# Side-chain edits to a minibinder against a Streptomyces STAS domain

A surface that mixes hydrocarbon with charge poses a double problem. A binder must cover the nonpolar side chains to shield them from water, yet any charged group it buries along the way needs a polar partner. This site on a STAS domain-containing protein from Streptomyces is such a surface, with leucines and valines lying beside arginines and glutamates, mostly on helices.

Target sequence: MLVLTGPVARDEVTGHCDDLRGLLEVTGLGIVIVDVAGLGPPGLWAVELLARLELTARRAGARIRLRNVGPALRALLDLVGLRFQLERQAEQGEPASGVEEAVQTADPAL

Starting minibinder, 73 residues long: SPKEDPERLQFAIDLYKAEKLFVKINKALIKKYKGSKKLVAEYKADIKGFKARMKDSMKDIKGDKAKIAAAAQ

All structures and effects on binding described here are computed predictions, not laboratory measurements.

The binder meets the target with two helices. Its first helix runs from target Arg58 and Arg59, across Leu55 and Ala51, to Leu44 and Val80. Its second faces target Arg10, Leu44, Glu48, Arg52 and Arg59. Every edit is made in the binder, and each mutant is built from and compared with the incumbent, the best design so far.

## Tyrosine at 8, glutamine at 19

With tyrosine in place of Arg8 and glutamine in place of Glu19, predicted affinity is essentially unchanged. On the first helix, Tyr8 still lies against target Arg58 and Arg59, adding a hydrogen bond to the latter and contact with Leu55. Gln19 replaces a like-charge approach to target Glu48 with a hydrogen bond but gives up a salt bridge to target Arg52, which also loses contacts with binder Leu15, Arg53 and Ser57. Gains and losses may cancel, and neither edit is kept.

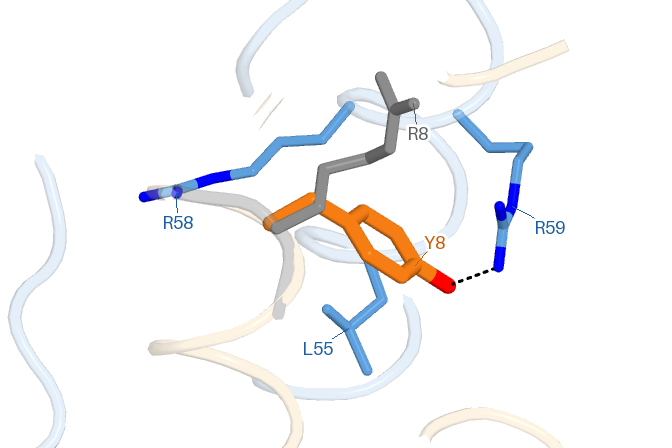
Tyrosine (orange, new) in place of binder Arg8 (gray, old), with target Leu55, Arg58 and Arg59 in blue. Each close-up shows one of several predicted models, with close polar atoms joined by dashes; a bond that most other predictions lack is treated as absent in the text.

## Glutamate at 8, lysine at 45

Glutamate in place of Arg8, with lysine in place of Ala45, is computed to be about neutral. Glu8 forms a salt bridge with target Arg59 but no longer rests on Arg58. On the second helix, where alanine only grazes target Arg10, lysine pairs with target Asp11. Exposed ion pairs often barely repay the cost of shedding water, which may apply here. The incumbent stands.

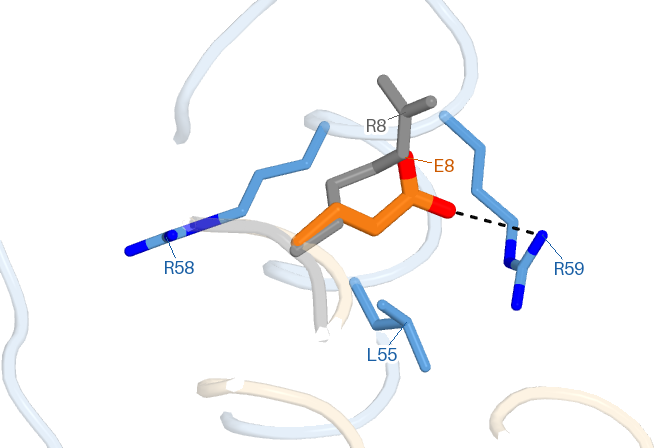
Glutamate in place of binder Arg8, beside target Leu55, Arg58 and Arg59.

## Aspartate at 15, tryptophan at 46

Aspartate in place of Leu15 and tryptophan in place of Asp46 are predicted to impair binding severely. In the incumbent, Leu15 covers target Ala51 and Arg52, while Asp46 pairs with target Arg10. The mutant cannot be placed reliably, so its contacts are unknown. Burying a carboxylate and removing a salt bridge are both plausible costs, and the pair is discarded.

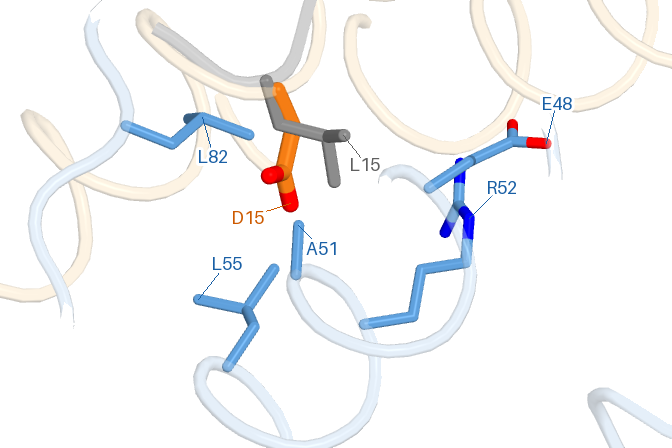
Aspartate in place of binder Leu15, overlaid on the earlier design's pose near target Ala51, Arg52 and Leu55.

## Glutamate at 11, glutamine at 12

Predicted affinity is far lower with glutamate in place of Phe11 and glutamine in place of Ala12. The original ring nestles among target Ala51, Glu54, Leu55, Arg58, Leu82 and Phe84, and the alanine touches target Leu55. No trustworthy arrangement emerges for the mutant. Polar side chains probably suit this largely hydrophobic patch poorly, although the two effects cannot be separated. Both edits are dropped.

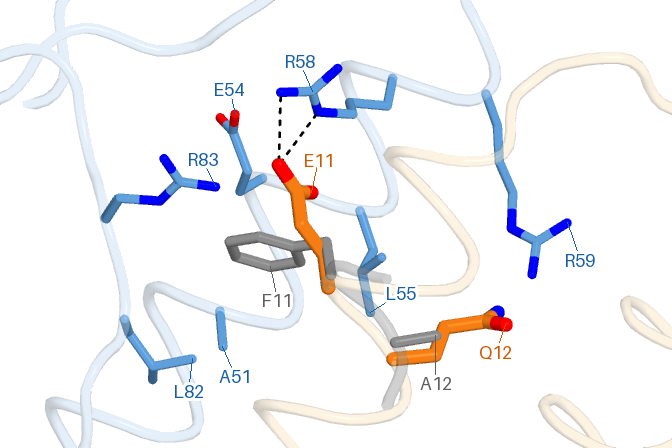
Glutamate and glutamine in place of binder Phe11 and Ala12, with target residues including Ala51, Glu54, Leu55 and Leu82.

## Tyrosine at 50

Tyrosine in place of Phe50 is predicted to improve binding. The phenylalanine, on the second helix, sits against target Leu44 and Glu48. Tyrosine keeps the Glu48 contact, trades Leu44 for Trp45, and hydrogen-bonds to that tryptophan's backbone. Elsewhere, binder Glu42 gains a salt bridge to target Arg10, while binder Phe11 leaves target Phe84. A hydroxyl that finds a partner plausibly explains the gain in this setting, and the mutant becomes the incumbent.

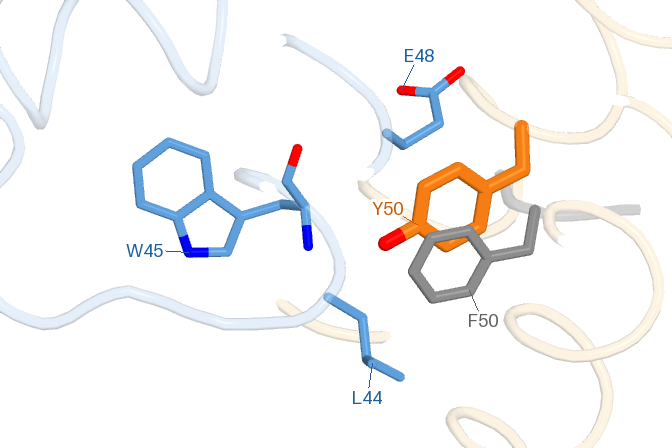
Tyrosine in place of binder Phe50, with target Leu44, Trp45 and Glu48.

## Glutamate at 8, isoleucine at 57

Glutamate in place of Arg8, combined with isoleucine in place of Ser57, is computed to be strongly unfavorable. Glu8 exchanges packing against the target arginines for a salt bridge to Arg59. On the second helix, serine's hydrogen bond to target Arg52 disappears, and isoleucine finds no lasting contact. The binder shifts, and its Leu15 and Glu19 also lose hold of Arg52. Since Glu8 is tolerated in an earlier mutant, suspicion falls on isoleucine. Neither edit is retained.

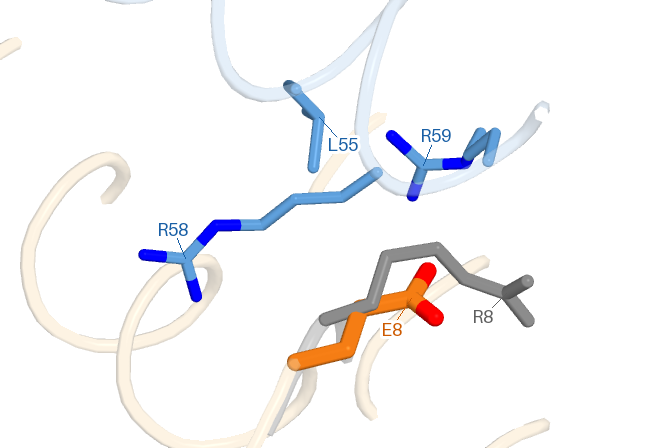
Glutamate in place of binder Arg8, shown with target Leu55, Arg58 and Arg59.

## Tryptophan at 8

Tryptophan in place of Arg8 leaves predicted affinity about where it is. The indole preserves contact with target Arg58 and Arg59, reaches Leu55, and removes a positive charge from beside Arg59. These apparent gains bring no clear benefit, suggesting that extra packing here is worth little. The incumbent keeps Arg8.

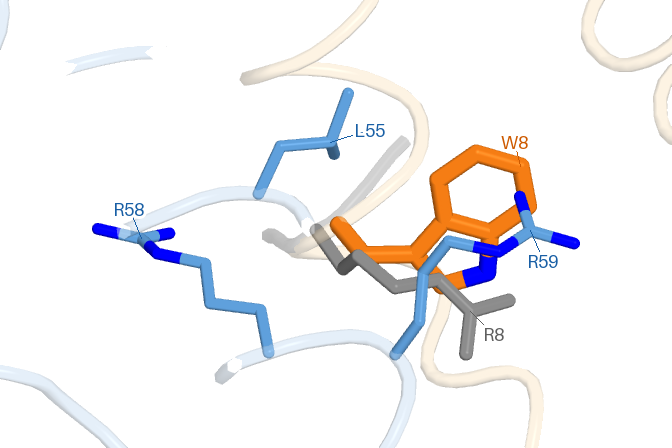
Tryptophan in place of binder Arg8, next to target Leu55, Arg58 and Arg59.

## Glutamate at 8, tryptophan at 57

With glutamate in place of Arg8 and tryptophan in place of Ser57, predicted affinity is much lower. The modelled complex is too uncertain to show new contacts. Tryptophan, like isoleucine, is bulkier and less polar than serine, so the likely lesson is that the space beside target Arg52 suits a small hydrogen-bonding group. The mutant is set aside.

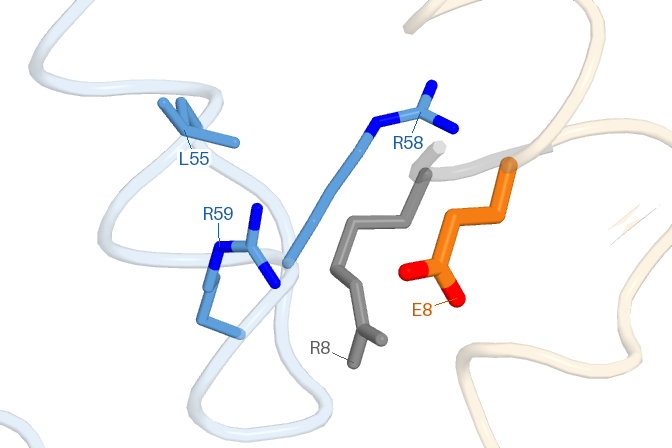
Target Leu55, Arg58 and Arg59, with glutamate in place of binder Arg8.

## Methionine at 22, glutamate at 54

Methionine in place of Phe22 and glutamate in place of Met54 are predicted to impair binding greatly. Met22 retains the ring's contacts with target Leu44, Val47 and Glu48 but misses Val80, which binder Ala18 and Leu21 now touch. Met54 only brushes target Arg52, and Glu54 has no stable target partner. These modest changes do not fully explain so large a penalty; the new charge might also disturb packing between the binder's helices. The incumbent remains.

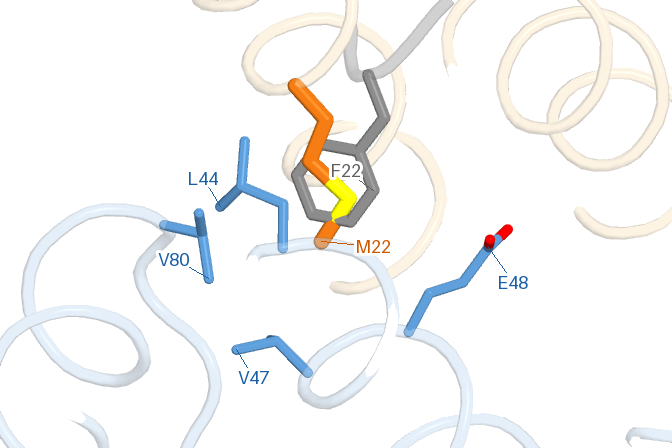
Methionine in place of binder Phe22, among target Leu44, Val47, Glu48 and Val80.

## Histidine at 25, phenylalanine at 53

Histidine in place of Ile25, together with phenylalanine in place of Arg53, is computed to be favorable. His25 rests on target Leu44, as isoleucine does. Phe53 gives up a salt bridge to target Glu48 but keeps the packing against Val13, Glu48 and Arg52, along with a backbone hydrogen bond to Arg52, and it adds Trp45. It also removes a positive charge from beside target Arg52. Aromatic packing and reduced repulsion offer a reasonable explanation, though histidine may contribute. Both edits are carried forward.

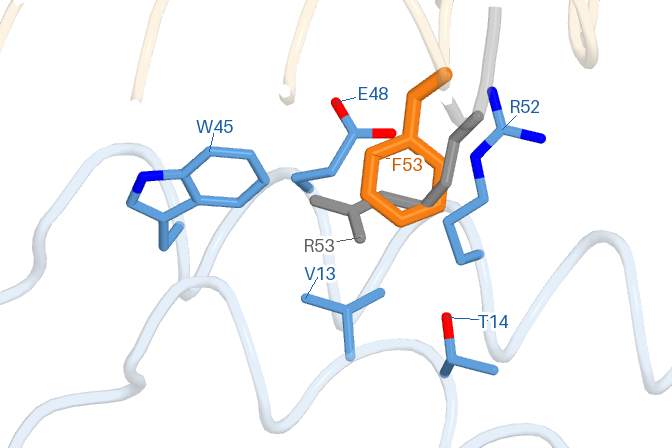
Phenylalanine in place of binder Arg53, with target Val13, Thr14, Trp45, Glu48 and Arg52.

## Tyrosine at 19, isoleucine at 26

Tyrosine in place of Glu19 and isoleucine in place of Asn26 give a far lower predicted affinity. Tyr19 loses the salt bridge to target Arg52 and scarcely reaches either it or Glu48. Position 26 stays at the fringe of target Leu44, while binder Ala18 and His25 lose contact with target Val80 and Leu44, respectively. Because the earlier glutamine mutant tolerates losing the same bridge, tyrosine's bulk or the isoleucine edit may matter more than charge. Neither is adopted.

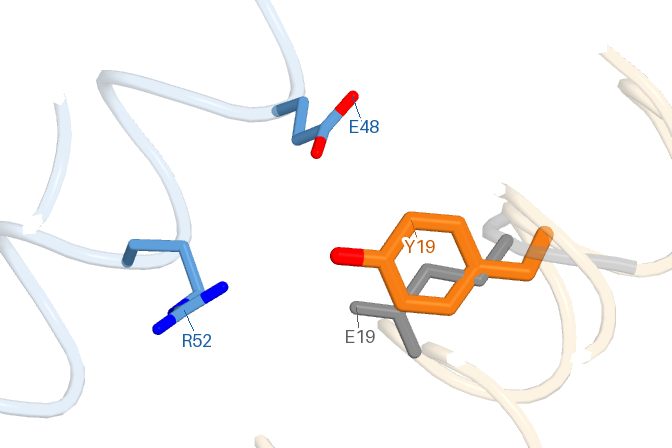
Tyrosine in place of binder Glu19, near target Glu48 and Arg52.

## Glutamate at 8, phenylalanine at 50

Glutamate in place of Arg8 and phenylalanine in place of Tyr50 are predicted to improve binding. Glu8 maintains contact with target Arg58 and adds a salt bridge to Arg59. Phe50 surrenders tyrosine's hydrogen bonds to target Trp45 but still lies against it and regains Leu44. Both edits enter the incumbent, and neither can be credited alone.

This reverses an earlier favorable edit. One reading is that, with binder Phe53 now also against target Trp45, the hydroxyl has become dispensable: a side chain's value can depend on its neighbors.

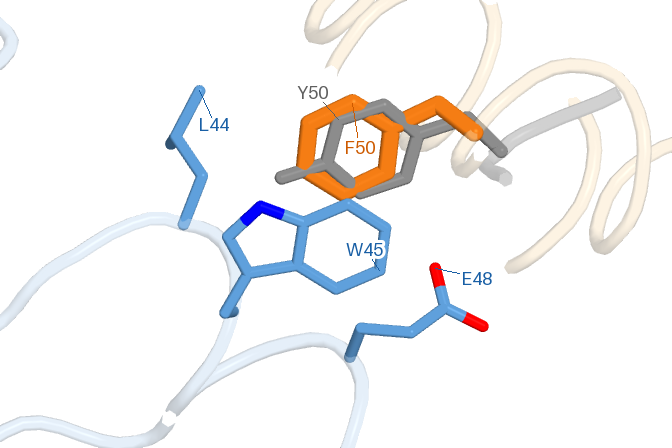
Phenylalanine in place of binder Tyr50, with target Leu44, Trp45 and Glu48.

## Valine at 22, lysine at 60

Valine in place of Phe22, with lysine in place of Asp60, is computed to be unfavorable. The short valine reaches target Leu44 but no longer Val47 or Val80. On the second helix, Asp60 bridges target Arg52 and Arg59, whereas lysine loses both salt bridges and brings a like charge near Arg52. Binder Asp56 now pairs with that arginine, perhaps softening the loss. Either edit could be costly, and both are rejected.

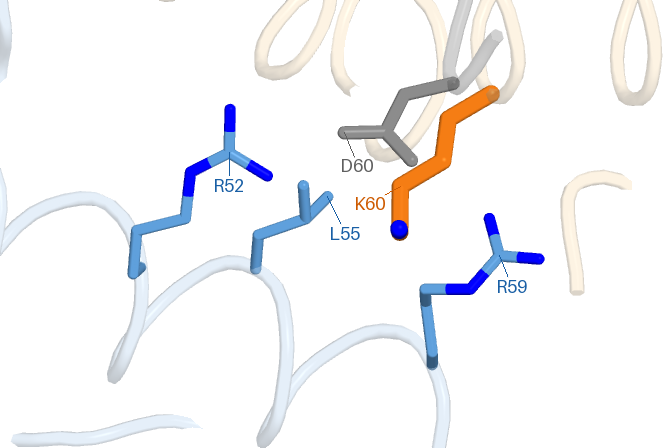
Lysine in place of binder Asp60, beside target Arg52, Leu55 and Arg59.

## Serine at 11, lysine at 19

Serine in place of Phe11 and lysine in place of Glu19 are predicted to impair binding sharply. The binder adopts a different placement in which neither new residue holds a target contact. Serine presumably cannot cover target Ala51, Leu55 and Phe84 as the ring does, and lysine in the old placement would face target Arg52 with a like charge. The incumbent is unchanged.

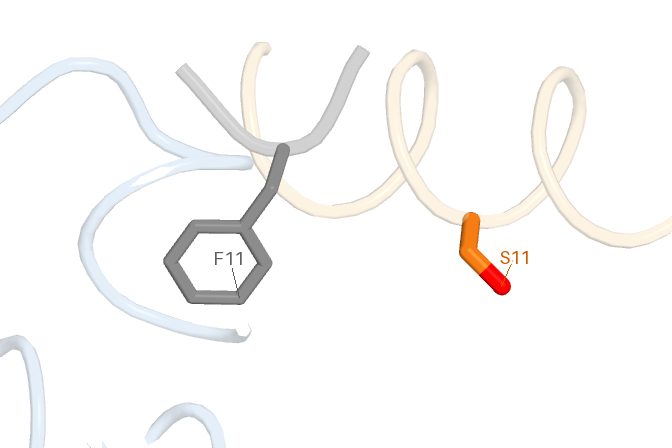
Serine in place of binder Phe11, with the old binder overlaid on the new pose and no target residue near enough to draw.

## Serine at 21, tryptophan at 25

With serine in place of Leu21 and tryptophan in place of His25, predicted affinity hardly moves. Leucine's marginal contact with target Val80 vanishes, while Trp25 extends from target Leu44 to Leu79 and Val80. The added surface may be worth little, or it may be offset by serine's weaker preference for a helix. Neither edit is kept.

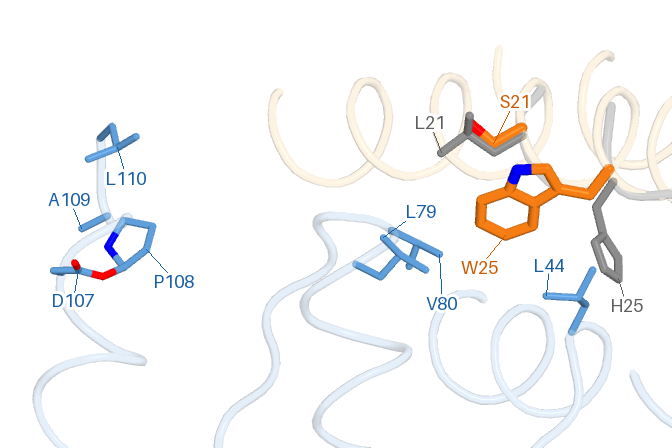
Tryptophan and serine in place of binder His25 and Leu21, with target residues including Leu44, Leu79 and Val80.

## Alanine at 49

Alanine in place of Gly49 is computed to be roughly neutral. Glycine, on the second helix, only skims target Arg10 and Trp45. The added methyl group meets Trp45, and binder Glu42 gains a salt bridge to target Arg10. There appears to be room for a methyl but little need for one, so glycine stays.

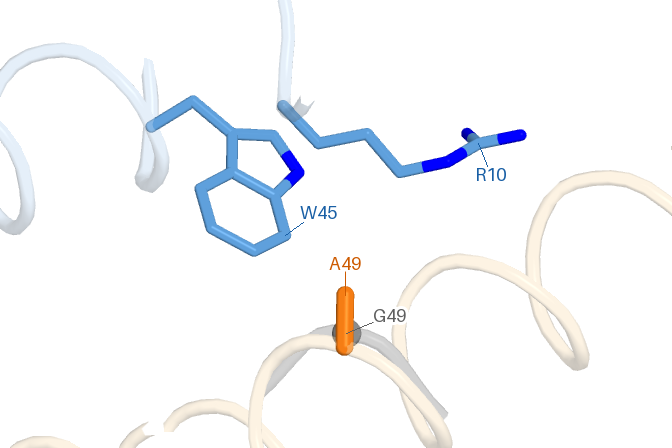
Alanine in place of binder Gly49, near target Arg10 and Trp45.

## The resulting design and what the target wants

The best design overall is the incumbent with glutamate in place of Arg8, histidine in place of Ile25 and phenylalanine in place of Arg53, with position 50 back at phenylalanine. Its predicted affinity is far higher than that of the starting design, and its interface is modelled with confidence.

Final sequence: SPKEDPEELQFAIDLYKAEKLFVKHNKALIKKYKGSKKLVAEYKADIKGFKAFMKDSMKDIKGDKAKIAAAAQ

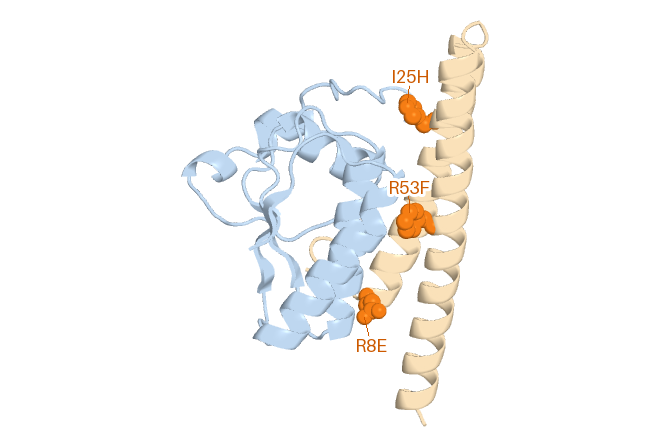
The final complex, with the target pale blue, the binder pale orange and side chains that differ from the start as orange spheres.

The predictions favor a hydrophobic center bordered by matched polar groups. On the binder's first helix, Phe11 covers target Ala51, Leu55 and Phe84, and Phe22 spans target Leu44, Val47 and Val80, with binder Leu15 and Ala18 filling the stretch between. On the second, aromatic rings at 50 and 53 gather around target Trp45.

Around this center, the favored design answers target arginines with acids: binder Asp46 meets Arg10, Glu19 meets Arg52, Glu8 meets Arg59, and Asp60 meets both Arg52 and Arg59. Binder Asp5, in a loop, pairs with target Arg58 and Arg63, and the binder's small Ser57 hydrogen-bonds to target Arg52. Binder positions 8, 25 and 49 appear permissive, and glutamine seems tolerable at 19, but added contact alone does not reliably raise predicted affinity.

The predictions argue against polar residues at binder positions 11 and 15, loss of the ring at 22, bulk at 19 or 57, loss of the acid at 46, and lysine facing target Arg52. Each of these cautions comes from paired edits, so each is an inference about the individual position.